# Nanobody against an Enterobacterales stress protein: mutation notes

The target is a stress protein from Enterobacterales, and the chain modelled here may be one domain of it. The binder is a nanobody, a single antibody domain that reaches its target mainly through three loops, CDR1 to CDR3. Every structure and every effect on binding below is computed, and none has been tested at the bench. Residues are numbered sequentially along each chain as shown, not by an antibody scheme.

Target sequence: MIRHILFITPADDASADQIKAVRAAFLCIPQQVEGVVSVEWGVNDSPEGKNAGYTHCVLMTFADEAARQRYLPHPAHDALKFIFRPVLREIIVLDFTLAPEDAAAVTLPGG

Starting design: DVQLVESGGGLVQPGGSLRLSCAASESISSSVWMAWYRQGPGEQRELVAVILSGGFTVYADSVKGRFTISRDNAKNMVYLLMSNLRPEDTAVYYCNRAFSTPWGQGTQVTVSS

The starting design sits on a largely greasy patch of the target, built from two helices and the loop after the second. One helix offers Q18, A21, V22, A24, A25, C28 and Q32; the other offers P75, A76, D78, A79, F82 and I83, with P86 and V87 just beyond. At the centre, binder W33 (CDR1) lies across target A25, Q32, A76, A79, L80 and I83. In CDR2, binder V50 and V58 rest on F82, V58 also touches I83, and L52 and F56 both meet A21. Framework residues L47 and A60 add contacts around F82, and F99 in CDR3 leans on P75. This design is the first current lead.

Step 1. F56→W is predicted to leave binding to the target unchanged. Position 56 is in CDR2, at the edge of the interface, where the phenylalanine touches only target A21. The tryptophan keeps that contact and adds Q18, I83 and V87, probably because its larger ring system spans more of the surface. The wider reach brings no predicted gain by itself, and the contacts do not say why. The current lead keeps F56.

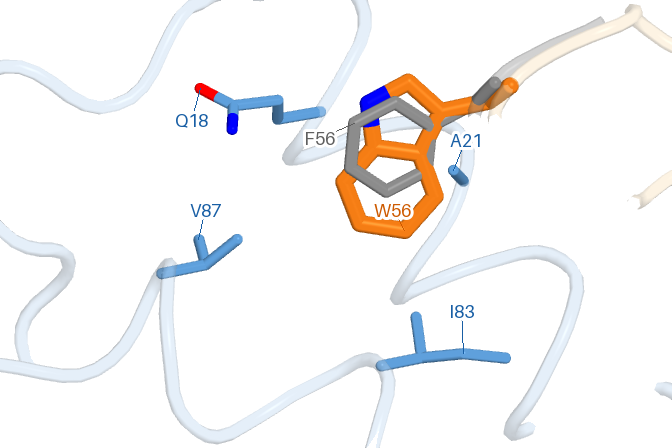
Close-up of F56→W with target residues Q18, A21, I83 and V87; the old side chain is gray, the new one orange and the target's residues blue. In every panel, a dashed line is a polar contact in that particular model; the text goes by what most predictions agree on, which may be fewer bonds.

Step 2. Once the F56→M variant is adopted, the binder is predicted to bind the target more loosely. The same CDR2 side chain changes from a flat, rigid ring to a flexible chain. The phenylalanine's contact with A21 cannot be compared with a new one, because the model does not settle on a reliable placement for the variant. Losing the aromatic ring is a plausible reason for the drop. F56 stays in the current lead.

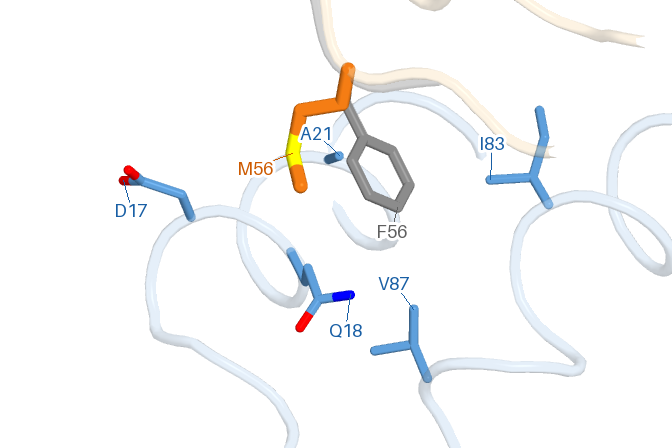
Close-up of F56→M, laid onto the earlier design's pose, with target residues D17, Q18, A21, I83 and V87.

Step 3. In comparison to the current lead, the binder carrying V32→K + F56→Y + F99→V shows no predicted change in affinity for the target. V32, in CDR1, has no steady contact in the lead; the lysine there lies against C28. Y56 keeps the ring, holds A21 and adds Q18. In CDR3, the smaller V99 gives up P75 and touches Q32 instead. The new contacts may simply offset the lost one, though the three mutations cannot be judged separately. None is carried forward.

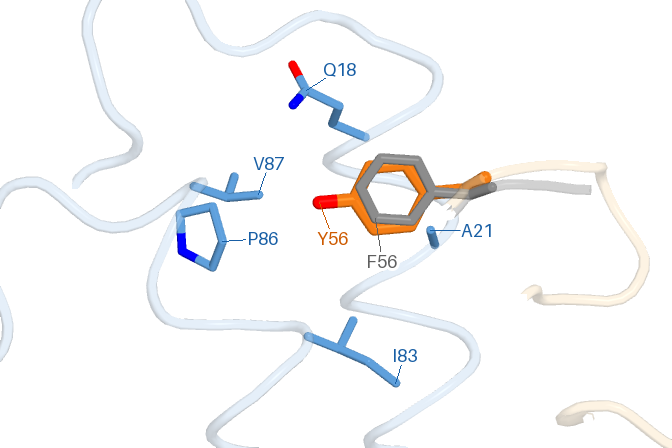
Close-up of F56→Y with target residues Q18, A21, I83, P86 and V87.

Step 4. In terms of predicted binding, V50→P + V58→L + Y59→F is a step backward from the current lead. All three positions are in CDR2. In the lead, V50 and V58 sit on F82, V58 also reaches I83, and Y59 only grazes F82. The variant has no dependable modelled placement, so its new contacts are unknown. Proline restricts the backbone, which may disturb the loop, but the loss cannot be pinned on any one of the three. The lead is unchanged.

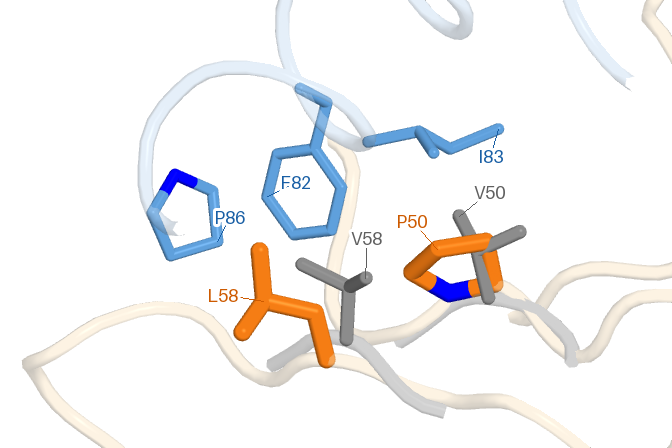
Close-up of V50→P and V58→L, laid onto the earlier design's pose, with target residues F82, I83 and P86.

Step 5. With W33→M + Y59→M + F99→V in place, the binder appears, by prediction, to match the current lead. At the centre of the site, M33 keeps only A25 and I83 of the tryptophan's broad set of contacts. M59 still just grazes F82, and V99 again swaps P75 for Q32. Nearby, binder S100 gains a hydrogen bond to target H74. That bond and the Q32 contact may compensate for the thinner centre, but the combination hides each mutation's share. The lead keeps W33, Y59 and F99.

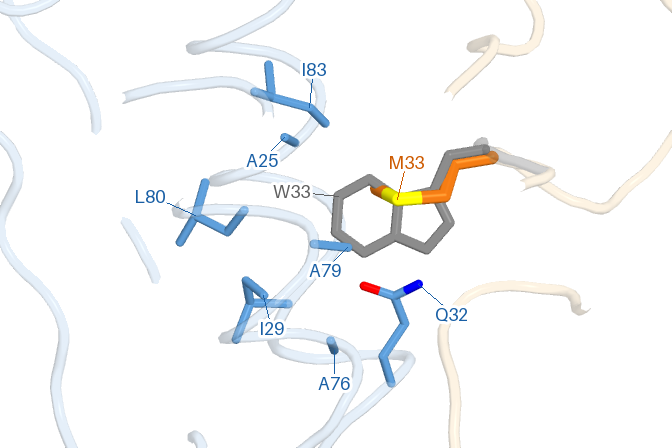
Close-up of W33→M with target residues A25, I29, Q32, A76, A79, L80 and I83.

Step 6. Provided V32→T is present, the binder's hold on the target is expected to stay as it is. This CDR1 position has no steady contact in the lead, and the threonine makes none either. The two side chains are similar in size, and the added hydroxyl probably costs little where nothing is tightly packed. The lead keeps V32.

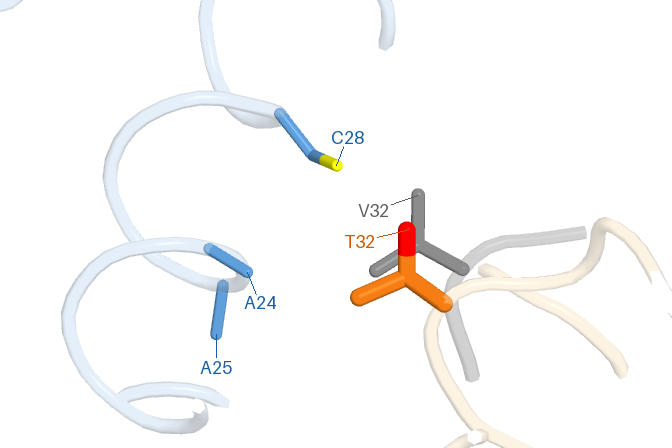
Close-up of V32→T with target residues A24, A25 and C28.

Step 7. V58→I is predicted to weaken binding to the target. V58, in CDR2, rests on F82 and I83 at the heart of the greasy patch. Isoleucine is just as water-shy but slightly larger, and the model finds no trustworthy placement for the variant. A likely reading is that this spot has little room for extra bulk. V58 remains in the lead.

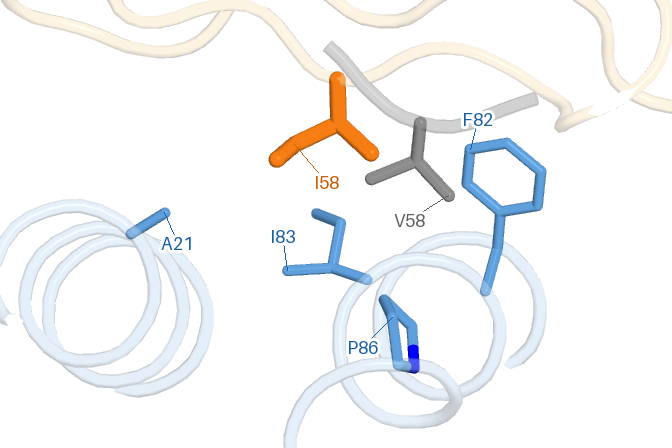
Close-up of V58→I with target residues A21, F82, I83 and P86.

Step 8. Once the L52→D + F56→L + Y59→W variant is adopted, the binder is predicted to bind the target more loosely. In the lead, L52 and F56 both meet A21 from CDR2, while Y59 brushes F82. The variant's placement is too uncertain to read contacts from. Setting a negative charge where a greasy side chain met an alanine is an obvious suspect, yet L56 also removes a ring and W59 adds bulk, so the blame stays shared. The lead carries on as before.

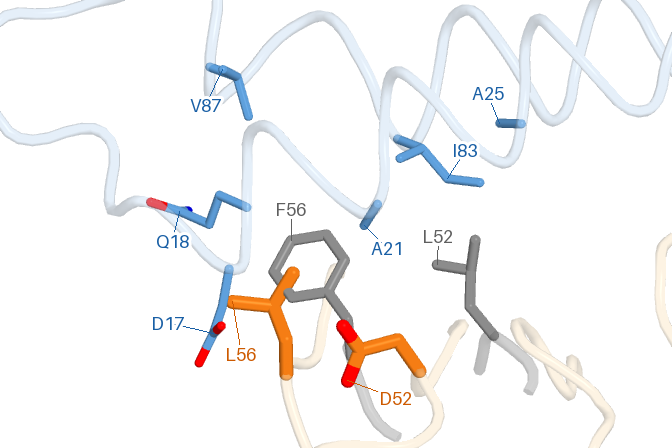
Close-up of L52→D and F56→L with target residues D17, Q18, A21, A25, I83 and V87.

Step 9. In comparison to the current lead, the binder carrying S29→A + F56→W + F99→L shows a predicted gain in affinity for the target. W56 again covers Q18, A21, I83 and V87. A29, in CDR1, makes no steady contact, just like the serine before it, and L99 in CDR3 lets go of P75. Elsewhere, V32 now reaches A24 and the backbone of A98 hydrogen-bonds to Q32, while W33 loses A25 and V58 loses I83. F56→W alone was neutral in step 1, so the gain seems to need at least one of its partners, but which one is unresolved. All three mutations are carried forward in the new current lead.

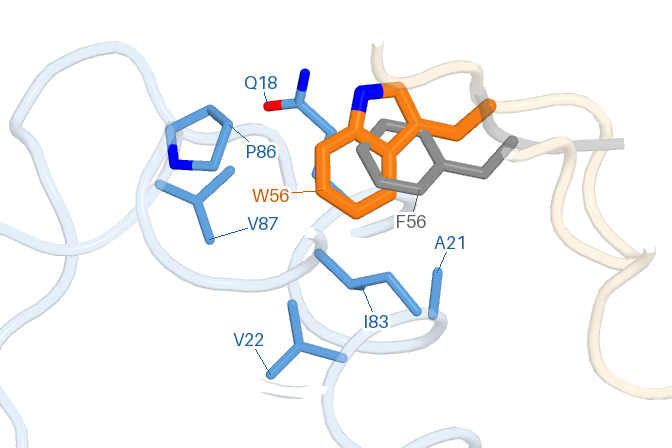
Close-up of F56→W with target residues Q18, A21, V22, I83, P86 and V87.

Step 10. In terms of predicted binding, A98→L is a step backward from the current lead. A98 is in CDR3, where its backbone hydrogen-bonds to target Q32. With leucine, that bond disappears and the new side chain lies on A79 instead. W33 regains A25 and V58 regains I83, but V32 loses A24. The larger side chain may push the loop out of position for its polar contact. A98 stays.

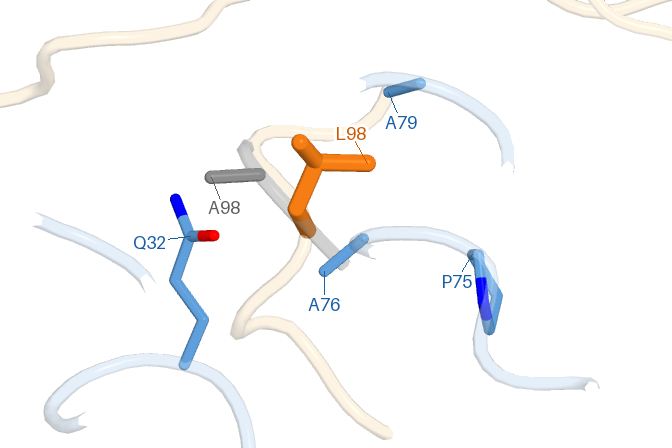
Close-up of A98→L, with the old binder laid onto the new pose, and target residues Q32, P75, A76 and A79.

Step 11. With W33→L + L52→M + W56→T in place, the binder appears, by prediction, to underperform the current lead. The whole binder shifts on the target. L33 trades A79 for A21 while keeping I83, and M52 adds D17 and Q18 to A21 and I83. T56 hydrogen-bonds to D17 and touches Q18, but no longer covers A21, I83 or V87; the backbone of A98 also loses Q32. Replacing a broad aromatic with a small polar side chain may be part of the cost, though three mutations moved together. The lead is kept.

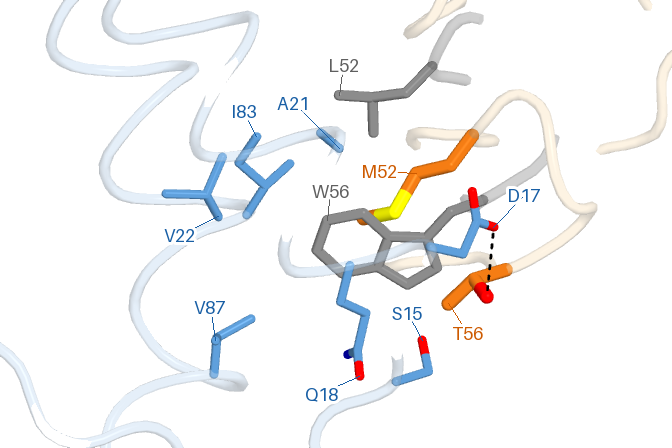
Close-up of L52→M and W56→T with target residues S15, D17, Q18, A21, V22, I83 and V87.

Step 12. Provided V32→T + V50→P + L99→E is present, the binder's hold on the target is expected to loosen by a large margin. In the lead, V32 touches A24 and C28, V50 sits on F82 and I83, and L99 has no steady contact. No reliable placement emerges for the variant. A stiff proline in CDR2 and a negative charge in CDR3 could each do harm next to so greasy a surface, but this test cannot separate them. The lead stands.

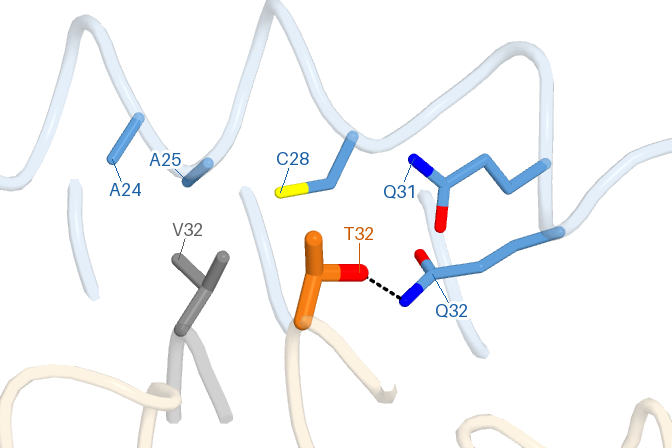
Close-up of V32→T with target residues A24, A25, C28, Q31 and Q32.

Step 13. L52→Y + V58→I + Y59→F is predicted to weaken binding to the target severely. These CDR2 residues meet A21 and I83 (L52) and F82 (V58), with Y59 at the fringe of F82. Again the variant has no dependable placement. V58→I was harmful alone in step 7, so added bulk there may contribute, but the shares of Y52 and F59 remain unknown. Nothing is carried forward.

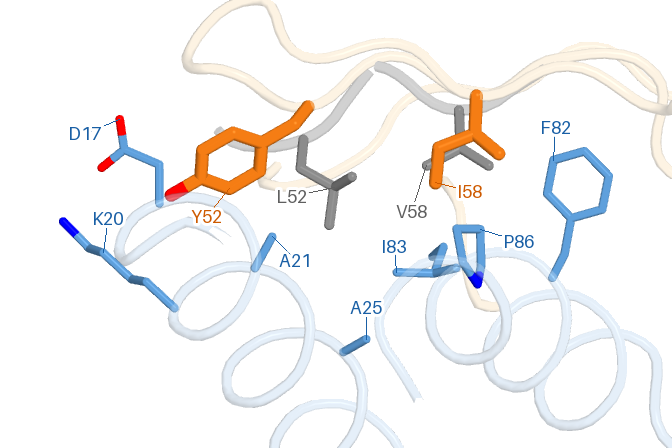
Close-up of L52→Y and V58→I with target residues D17, K20, A21, A25, F82, I83 and P86.

Step 14. Once the V32→M + V50→M + Y59→T variant is adopted, the binder is predicted to bind the target as before. M32 keeps A24 and C28 and adds A25; M50 keeps F82 and I83 and adds A79; T59 grazes F82 and R85. W56 picks up P86, while L52 loses A21. Methionine is flexible and greasy, which probably lets it fit at both 32 and 50. The lead keeps its own residues.

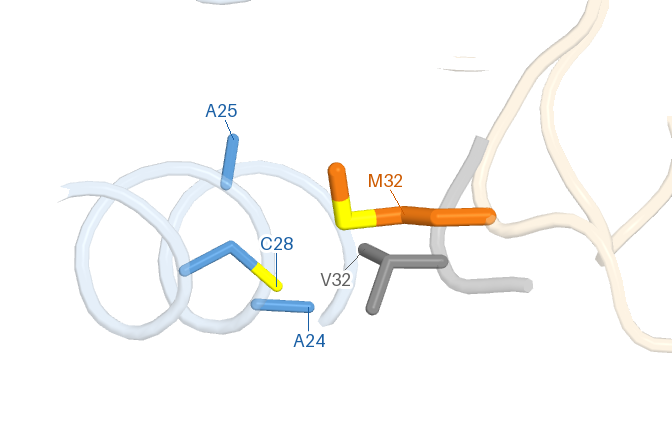
Close-up of V32→M with target residues A24, A25 and C28.

Step 15. In comparison to the current lead, the binder carrying W33→F shows a large predicted loss of affinity for the target. W33 rests on A79 and I83 at the centre of the site. Phenylalanine is aromatic too, but smaller, and the model gives it no reliable placement. Size alone is not a full explanation, since M33 was tolerated in step 5 alongside other mutations and in an earlier background. W33 stays.

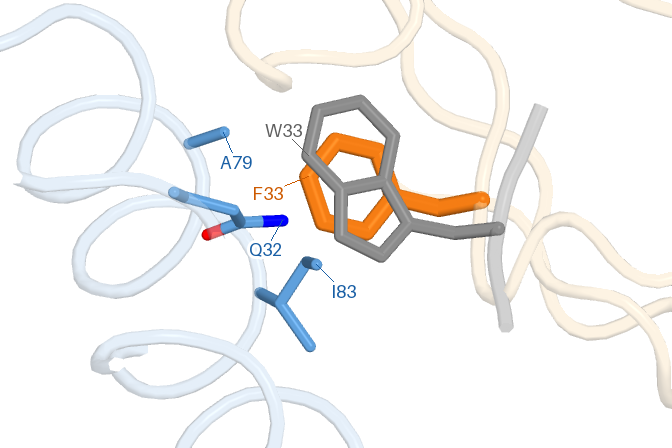
Close-up of W33→F with target residues Q32, A79 and I83.

Step 16. In terms of predicted binding, L52→Y + W56→A + Y59→H is a step backward from the current lead. Y52 gains ground: it touches Q18, A21 and I83, and its side chain hydrogen-bonds to the backbone of I83. A56, however, merely brushes Q18, giving up A21, I83 and V87, and H59 still only grazes F82. The binder shifts, with V32 moving from C28 to K20 and A21, and W33 gaining A21. Losing the large ring at 56 may outweigh the gains at 52, but the mutations are not separated. The lead is unchanged.

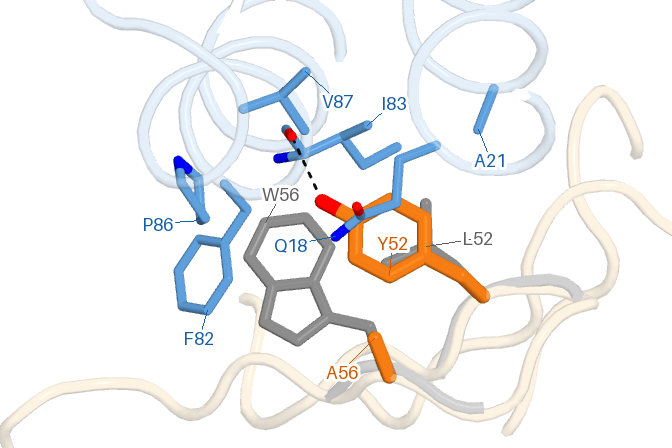
Close-up of L52→Y and W56→A, with the old binder laid onto the new pose, and target residues Q18, A21, F82, I83, P86 and V87.

Step 17. With T57→A in place, the binder appears, by prediction, to outbind the current lead by a wide margin. T57 is in CDR2 between W56 and V58, and neither the threonine nor the alanine has a steady contact with the target. The mutation removes a hydroxyl and some bulk, which might help the loop settle, but direct contacts do not explain the size of the effect. T57→A is carried forward.

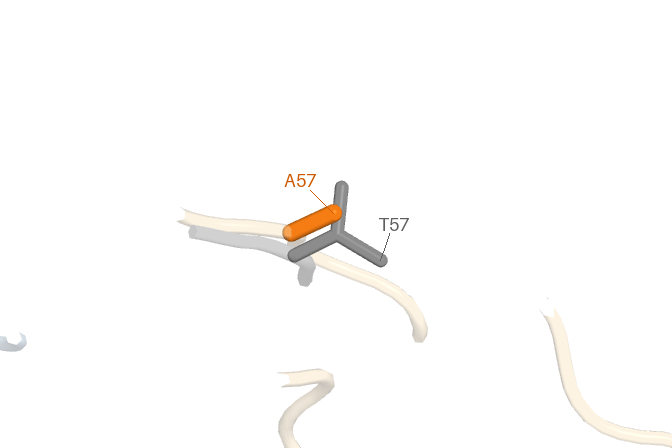
Close-up of T57→A, where no target residue is close enough to be drawn.

The overall best is therefore the starting design with S29→A, F56→W, T57→A and F99→L, predicted to bind far better than the start.

Final design: DVQLVESGGGLVQPGGSLRLSCAASESIASSVWMAWYRQGPGEQRELVAVILSGGWAVYADSVKGRFTISRDNAKNMVYLLMSNLRPEDTAVYYCNRALSTPWGQGTQVTVSS

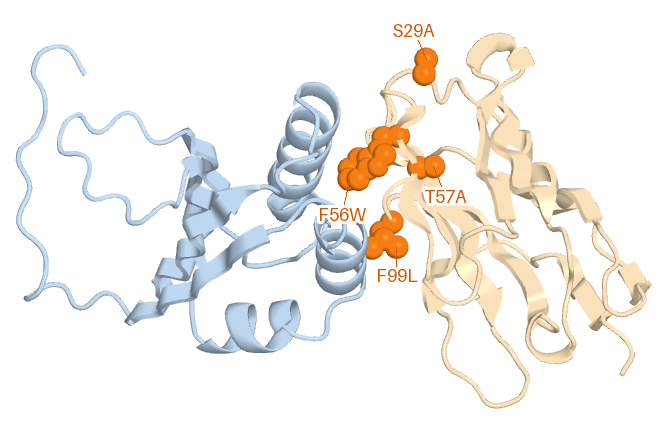
The whole final complex, with the target pale blue, the binder pale orange and the side chains that differ from the start shown as orange spheres.

What this target wants from a binder, as far as the predictions go, is a greasy, well-fitted surface with a broad aromatic at one edge. In the final model, W56 covers Q18, A21, V22, I83 and V87. Tryptophan and tyrosine are tolerated at 56 and tryptophan is part of the best design, whereas every variant with methionine, leucine, threonine or alanine there does worse, though only methionine was tested alone.

Around F82 and I83, the predictions favor compact greasy side chains. V58 is best left alone: isoleucine hurts by itself, and leucine appears only in a losing combination. At 50, valine works and methionine is tolerated in company, while both combinations containing proline lose. L52 suits A21 and I83; aspartate, methionine and tyrosine there all come in losing sets, so the case for leucine is suggestive rather than proven. L47 and A60 also support the F82 region, but were never varied.

At the centre, W33 is the safest choice, since phenylalanine alone is very costly; the tolerance of methionine in one combination remains a puzzle. In CDR3, a small residue at 98 is favored, with its backbone bonded to Q32. Position 99 accepts valine or leucine in combinations, and glutamate is best avoided there, although its only test also included a proline.

Position 32 is forgiving, and Y59, at the fringe, has no clear preference. Finally, T57→A is a reminder that a residue without target contacts can still matter greatly in the predictions, so loop positions beside the main contacts deserve testing too.